Mutating a minibinder against a DUF4325 protein

The target is a DUF4325 domain-containing protein from Hyphomicrobiales.

Target sequence: MTALSAHTGSLPKRNSAIDQVDVGRDFSKTTGGRYRKLGPFSGEQFRQEWLVPKMKSAIETGERFRVRIDTVSRSYQPSFLDEAFAGLVRDEGFSKPDVQRLLVIVSDEPRFQKYKALAESYINSVN

Starting binder sequence: EEEEEEEEEEEEIFRRELESEFLRELREYLRLLADSGLGPDQRRFIIEEIERLMRLFVRVIERLIEEEEEEEEEEEEEEEQ

Folding the sequences together gives this model.
Amino acid sequence: MTALSAHTGSLPKRNSAIDQVDVGRDFSKTTGGRYRKLGPFSGEQFRQEWLVPKMKSAIETGERFRVRIDTVSRSYQPSFLDEAFAGLVRDEGFSKPDVQRLLVIVSDEPRFQKYKALAESYINSVN
Amino acid sequence: EEEEEEEEEEEEIFRRELESEFLRELREYLRLLADSGLGPDQRRFIIEEIERLMRLFVRVIERLIEEEEEEEEEEEEEEEQ
């Protein structure tokens, strides 16, 4: 009975934009590698469980969705980023223009801006 | 000057983080290859995954080179102003 929750604090509004997916908060602060069979919290898992449903909804509504990536505790494996984001085009059959138009990768932290750019470059590189 | 030093430190941290993650992932694949229970198809799959990982690493190197070229162009433009 001593498990008093941390305060939910203020619900800060981030200048009006809402992050529909937050990797560190919603998925894992310690993301793994490429495939489910290689370990937990993989790029494959994140793609299938979080990104695909959001992409399908965004295609239907025409509205972009934001994926915040600067909330993990350390860093990302390149394979995680490739499987999660480029896999939308390569393995899920979404068109590259749709992914580039509808999915917005966000980071306010400068260090994670480099990871954002990396993920975008992987999407660009899919045939 | 201090901003340039901070940006260089952040880029170095990013590079070291990527190197560490790349090596960790490569070591895991090499460990899987050493497993005597692998069949031919599993072995081929892991070799292909190592090749994919190497291509991802090369792409990171290409990005870093492109960023250096963009920085040089910006410096030249500012000096001409």

All structures and binding outcomes here are computed with a model, not measured.

1. Problem: Might the binder mutations E10L/R63V be expected to weaken binding? Solution: No; this variant should bind better, and it becomes the incumbent. On the binder's first helix, E10 only grazes target P110, whereas L10 rests against P110 and R111. On the second helix, V63 trades the arginine's contact with target S121 for A117 and L118. Binder L56 and R59 gain hydrogen bonds to target Y122 and S121, respectively. Added nonpolar packing plausibly helps, though neither mutation is tested alone.

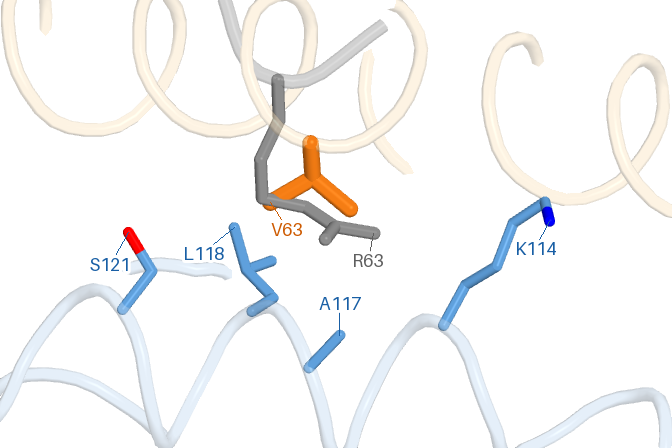
R63V beside target K114, A117, L118 and S121, with the old side chain gray, the new one orange and target residues blue. Throughout, dashed lines are the polar contacts of just the one model drawn; only those that persist from model to model count as bonds in the text.

2. Problem: How does R52D/L56F/R59V stack up against the incumbent on predicted binding? Solution: Far behind it, with no reliable bound structure. In the incumbent's second helix, R52 lies against target R34, L56 nestles among target P78, D82 and Y122, and R59 hydrogen-bonds to target S121. Aspartate might seem a better neighbour for target R34 and R90, but any benefit may be outweighed by crowding from phenylalanine or loss of the hydrogen bond.

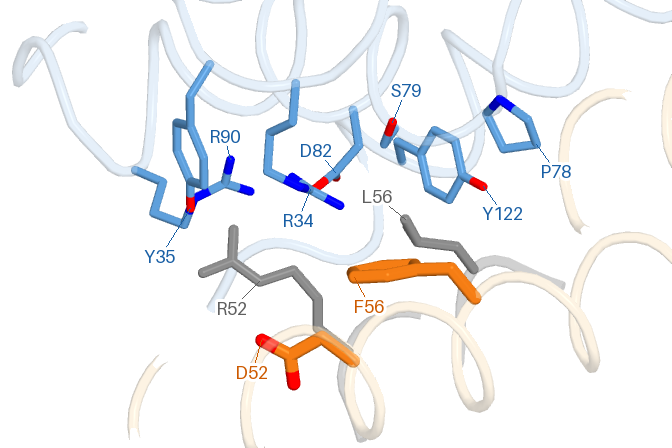
L56F and R52D with target R34, P78, D82, R90 and Y122.

3. Problem: What does I13E do to predicted binding? Solution: It weakens it, and the incumbent stays. I13, on the first helix, has no lasting contact with the target, and E13 merely brushes target R111. The opposite charges form no salt bridge here, and the contacts do not explain the decline.

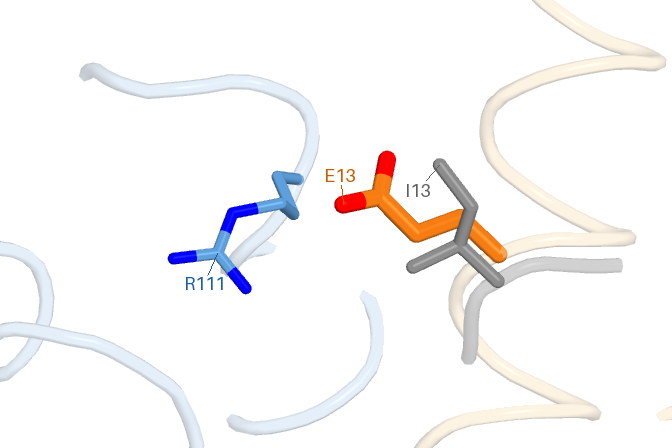
I13E with target R111.

4. Problem: How would you characterise the effect of F14R on binding? Solution: Very unfavourable: predicted binding suffers greatly, and the binder cannot be placed with confidence. The F14 ring on the first helix lies against target K114, Y115 and L118. Arginine probably fits this patch poorly, replacing aromatic packing with a positive charge beside the target's lysine.

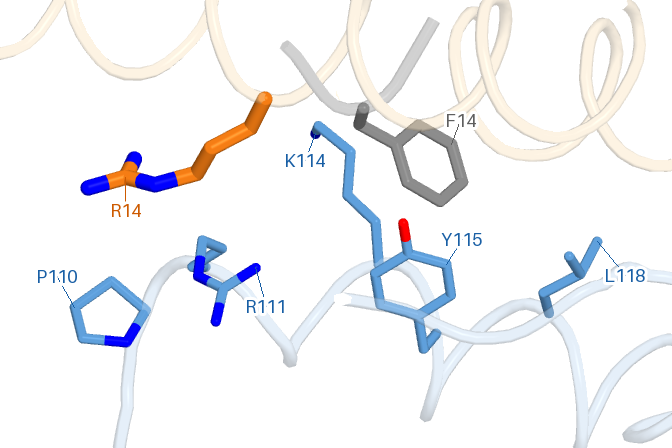
F14R with target P110, R111, K114, Y115 and L118.

5. Problem: Could I13E/E21S/V60A boost affinity for the target? Solution: Yes, binding is predicted to improve, and this becomes the incumbent. E13 now forms a salt bridge with target R111, and binder E7 gains one with target K114. S21 only skims target Q77, where E21 packed, while A60 keeps the valine's contact with target L118. Binder L18 loses its packing against target P78 and Y115. Since I13E alone did harm, one or both smaller side chains may let the helices settle into a position that suits it.

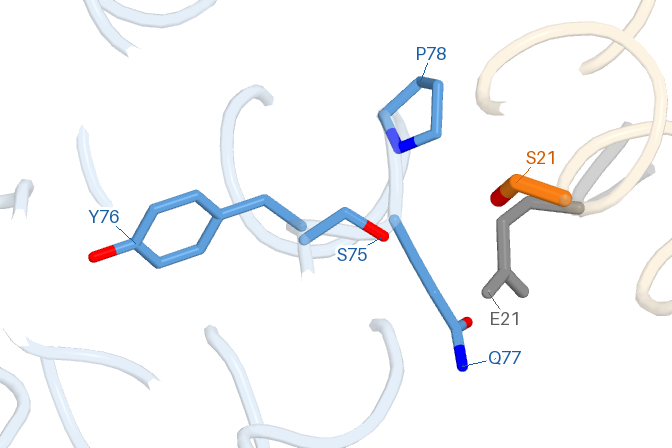
E21S with target S75, Y76, Q77 and P78.

6. Problem: Might the E49K/L56W/R59K variant bind the target more poorly? Solution: Yes, far poorer binding is expected, and no dependable complex emerges. In the incumbent's second helix, E49 pairs with target R34 and hydrogen-bonds to target Y35, so lysine would turn attraction into repulsion. Tryptophan may overfill the L56 site, and K59 may not reproduce the arginine's hydrogen bond to target S121. Any of these could contribute.

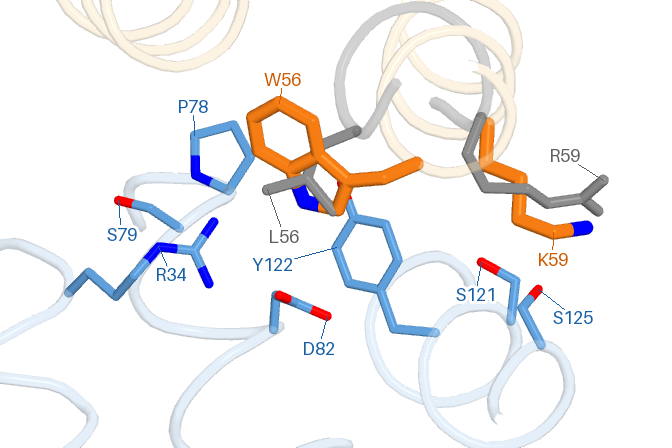
L56W and R59K with target P78, D82, S121, Y122 and S125.

7. Problem: How does E17V/F22V/R59N compare with the incumbent on predicted binding? Solution: It falls behind. V17 touches target S75 and Y115 but gives up the glutamate's salt bridge to R111 and hydrogen bond to Y115. N59 still hydrogen-bonds to target S121 and adds S125, while binder position 22 makes no persistent contact either way. The lost polar contacts on the first helix, including the bridge from E7 to target K114, are a plausible cause.

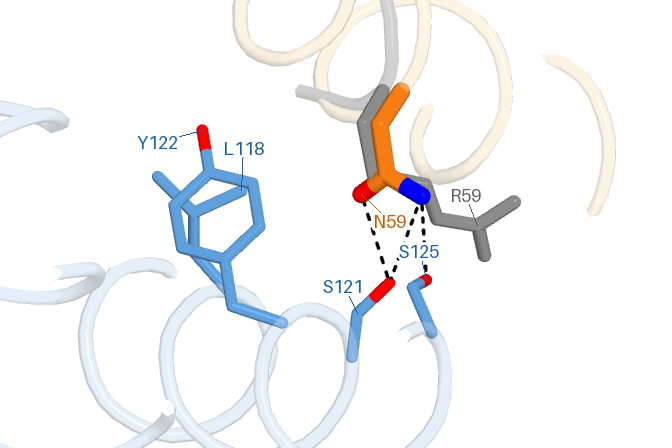
R59N with target L118, S121, Y122 and S125.

8. Problem: What does L10W/E13W/F14D do to binding? Solution: It is predicted to weaken it. W10 keeps target R111 but loses P110, and W13 exchanges its salt bridge for packing against target R74. D14 bridges to target R111 and K114 and hydrogen-bonds to Y115, yet binder E7 and E17 lose their own salt bridges. The new polar contacts apparently do not repay these losses and the removal of the F14 ring.

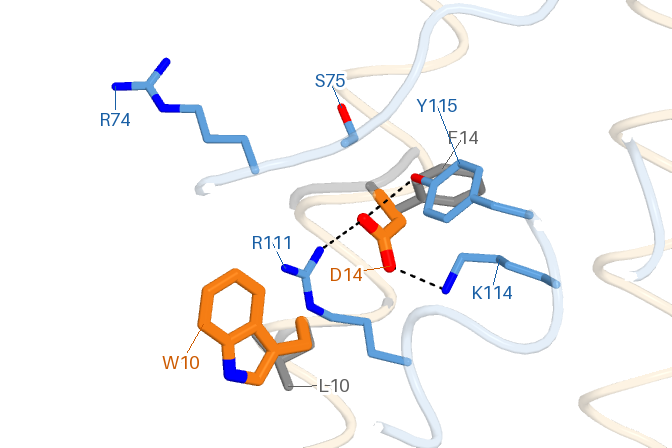
F14D and L10W with target R74, R111, K114 and Y115, the old binder laid onto the new pose.

9. Problem: How would you characterise the effect of L56V? Solution: Neutral: predicted binding is about the same, and the incumbent keeps L56. Valine preserves the packing against target P78, D82 and Y122, along with the backbone hydrogen bond to Y122. Elsewhere, binder R52 gains a salt bridge to target E83, while binder E17 swaps its polar contacts with target R111 and Y115 for one with S75. A smaller aliphatic side chain seems sufficient at position 56.

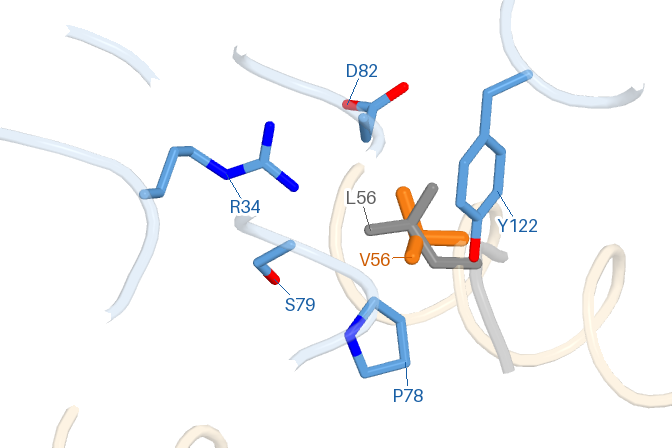
L56V with target R34, P78, S79, D82 and Y122.

10. Problem: Could F14L/L18M/E67S tighten the binder's hold on the target? Solution: No, it is expected to loosen it. L14 still meets target K114 and Y115, and M18 reaches Y115. However, the short S67 on the second helix loses the glutamate's salt bridge to target K114, and binder E7 and E11 also lose contacts with that lysine. Stripping the lysine of acidic partners may be the cost, though the missing aromatic ring could matter too.

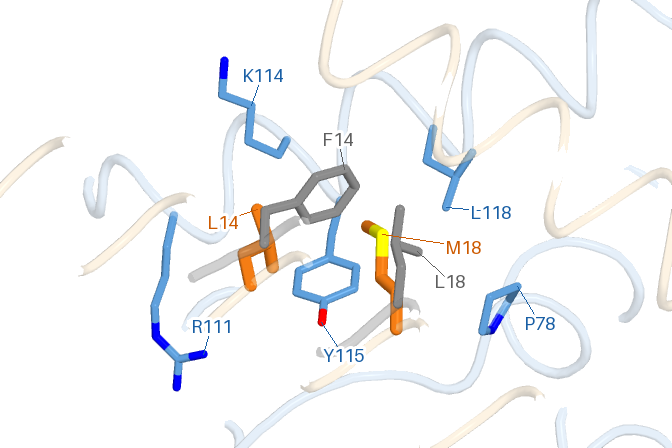
F14L and L18M with target P78, K114, Y115 and L118.

11. Problem: Might F22W/A60G be expected to bind more poorly than the incumbent? Solution: Yes, poorer binding is expected. Like F22, W22 finds no regular partner on the target. Glycine removes the methyl group that A60 sets against target L118, and it also tends to destabilise helices. Either effect could outweigh the contacts gained elsewhere, but the trial does not isolate A60G.

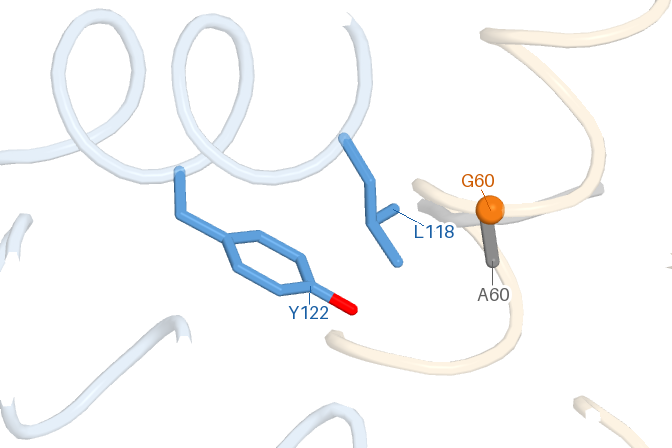
A60G with target L118 and Y122.

12. Problem: How does L10F/E25N stack up against the incumbent on modelled binding? Solution: Behind it. F10 covers target P110 and R111 just as leucine does. Further along the first helix, N25 hydrogen-bonds to target Q77, whereas E25 bonds to S79. Binder E7 and E17 also lose their salt bridges, which suggests that the helix sits less favourably.

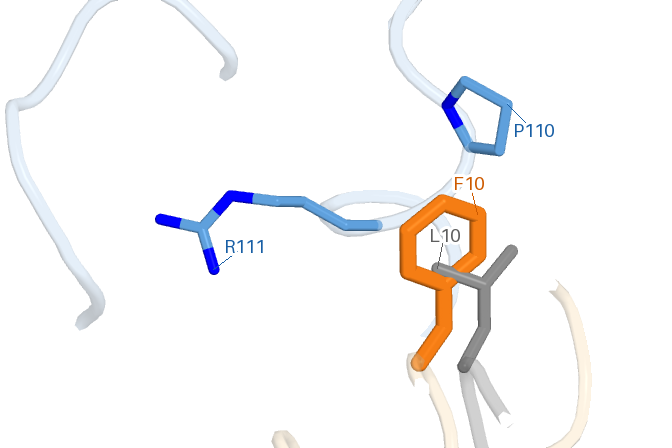
L10F with target P110 and R111.

13. Problem: What does F14W/F22T/L53D do to predicted binding? Solution: It weakens it severely, leaving the bound arrangement uncertain. Tryptophan may be too large for the F14 site against target K114 and Y115. In the incumbent, F22 has no stable target contact and L53 only grazes target S79, so making both polar might instead disturb the binder's own fold.

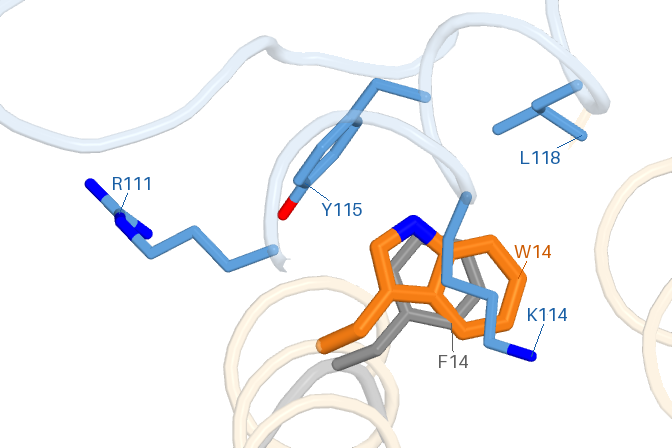
F14W with target R111, K114, Y115 and L118, the variant laid onto the earlier design's pose.

14. Problem: How would you describe the effect of E17M/E49Q on binding? Solution: Unfavourable: computed binding suffers. M17 stays against target S75 but loses the polar links to R111 and Y115. Q49 hardly reaches target R34 and Y35, where E49 makes a salt bridge and a hydrogen bond. Each mutation removes a negative charge facing a target arginine, which probably accounts for the decline.

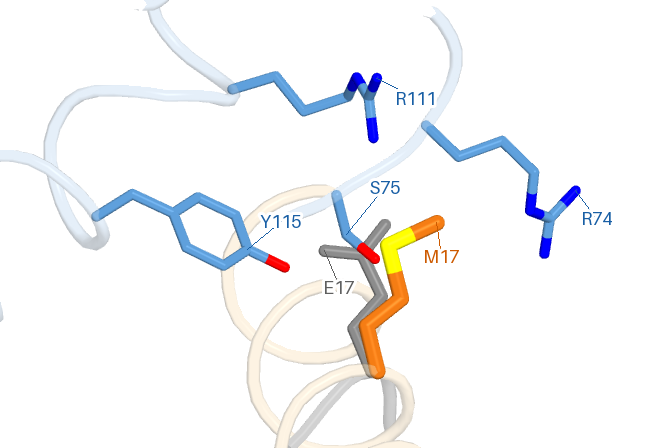
E17M with target R74, S75, R111 and Y115.

15. Problem: Could L18V boost affinity for the target? Solution: Yes, stronger binding is predicted, and the variant becomes the incumbent. L18 on the first helix only brushes target P78 and L118, whereas V18 sits against P78. Binder F14 also regains target L118, and binder L56 picks up target S79. The shorter side chain may allow both helices to seat more snugly.

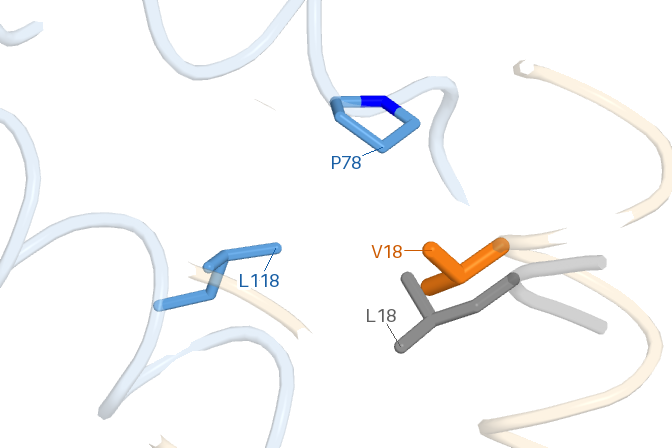
L18V with target P78 and L118.

16. Problem: Might the R59T variant be expected to bind more poorly? Solution: No; predicted binding is similar, and the incumbent keeps R59. That arginine lies along target S121 and Y122 and hydrogen-bonds to S125, while threonine retains only the Y122 contact. The arginine's extra contacts therefore seem to add little.

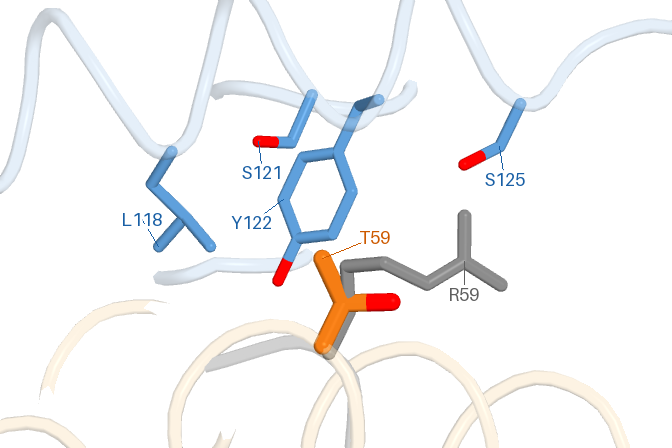
R59T with target L118, S121, Y122 and S125.

The best design overall carries E10L/I13E/L18V/E21S/V60A/R63V. It is predicted to bind far better than the starting design, and its interface is modelled with confidence.

Final binder sequence: EEEEEEEEELEEEFRREVESSFLRELREYLRLLADSGLGPDQRRFIIEEIERLMRLFVRAIEVLIEEEEEEEEEEEEEEEQ

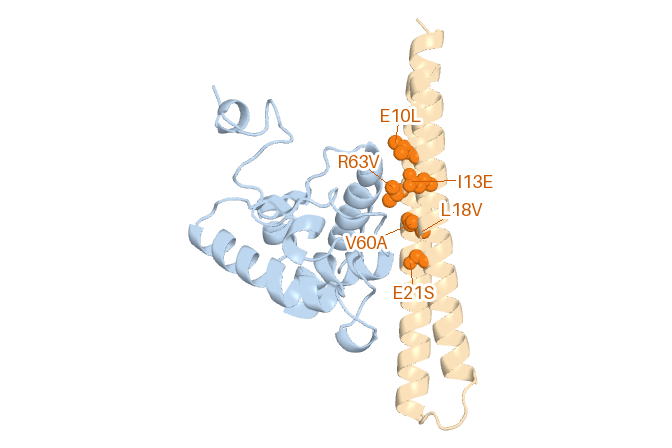
The final complex, with the target pale blue, the binder pale orange and side chains that differ from the start as orange spheres.

Against this target, the predictions favour a nonpolar centre built mostly from modest side chains. Binder F14 lies against target K114, Y115 and L118, V18 against target P78, and A60 and V63 against target L118. Leucine or valine at binder position 56 suits target D82 and Y122, while binder L10 covers target P110 and R111. Of the retained mutations, only L18V shows a predicted benefit alone.

Around that centre, the predictions favour acidic side chains: binder E11 and E67 for target K114, E13 for target R111 (when accompanied by S21 and A60), and E49 beside target R34 and Y35. Binder E17 and E25, by target S75 and S79, also seem worth keeping, whereas position 59 accepts arginine or threonine. The clearest thing to avoid is arginine at binder position 14. Combined mutations also caution against aromatic bulk at 56, glycine at 60, polar replacements for F22 and L53, and removal of the glutamates that face the target's positive charges.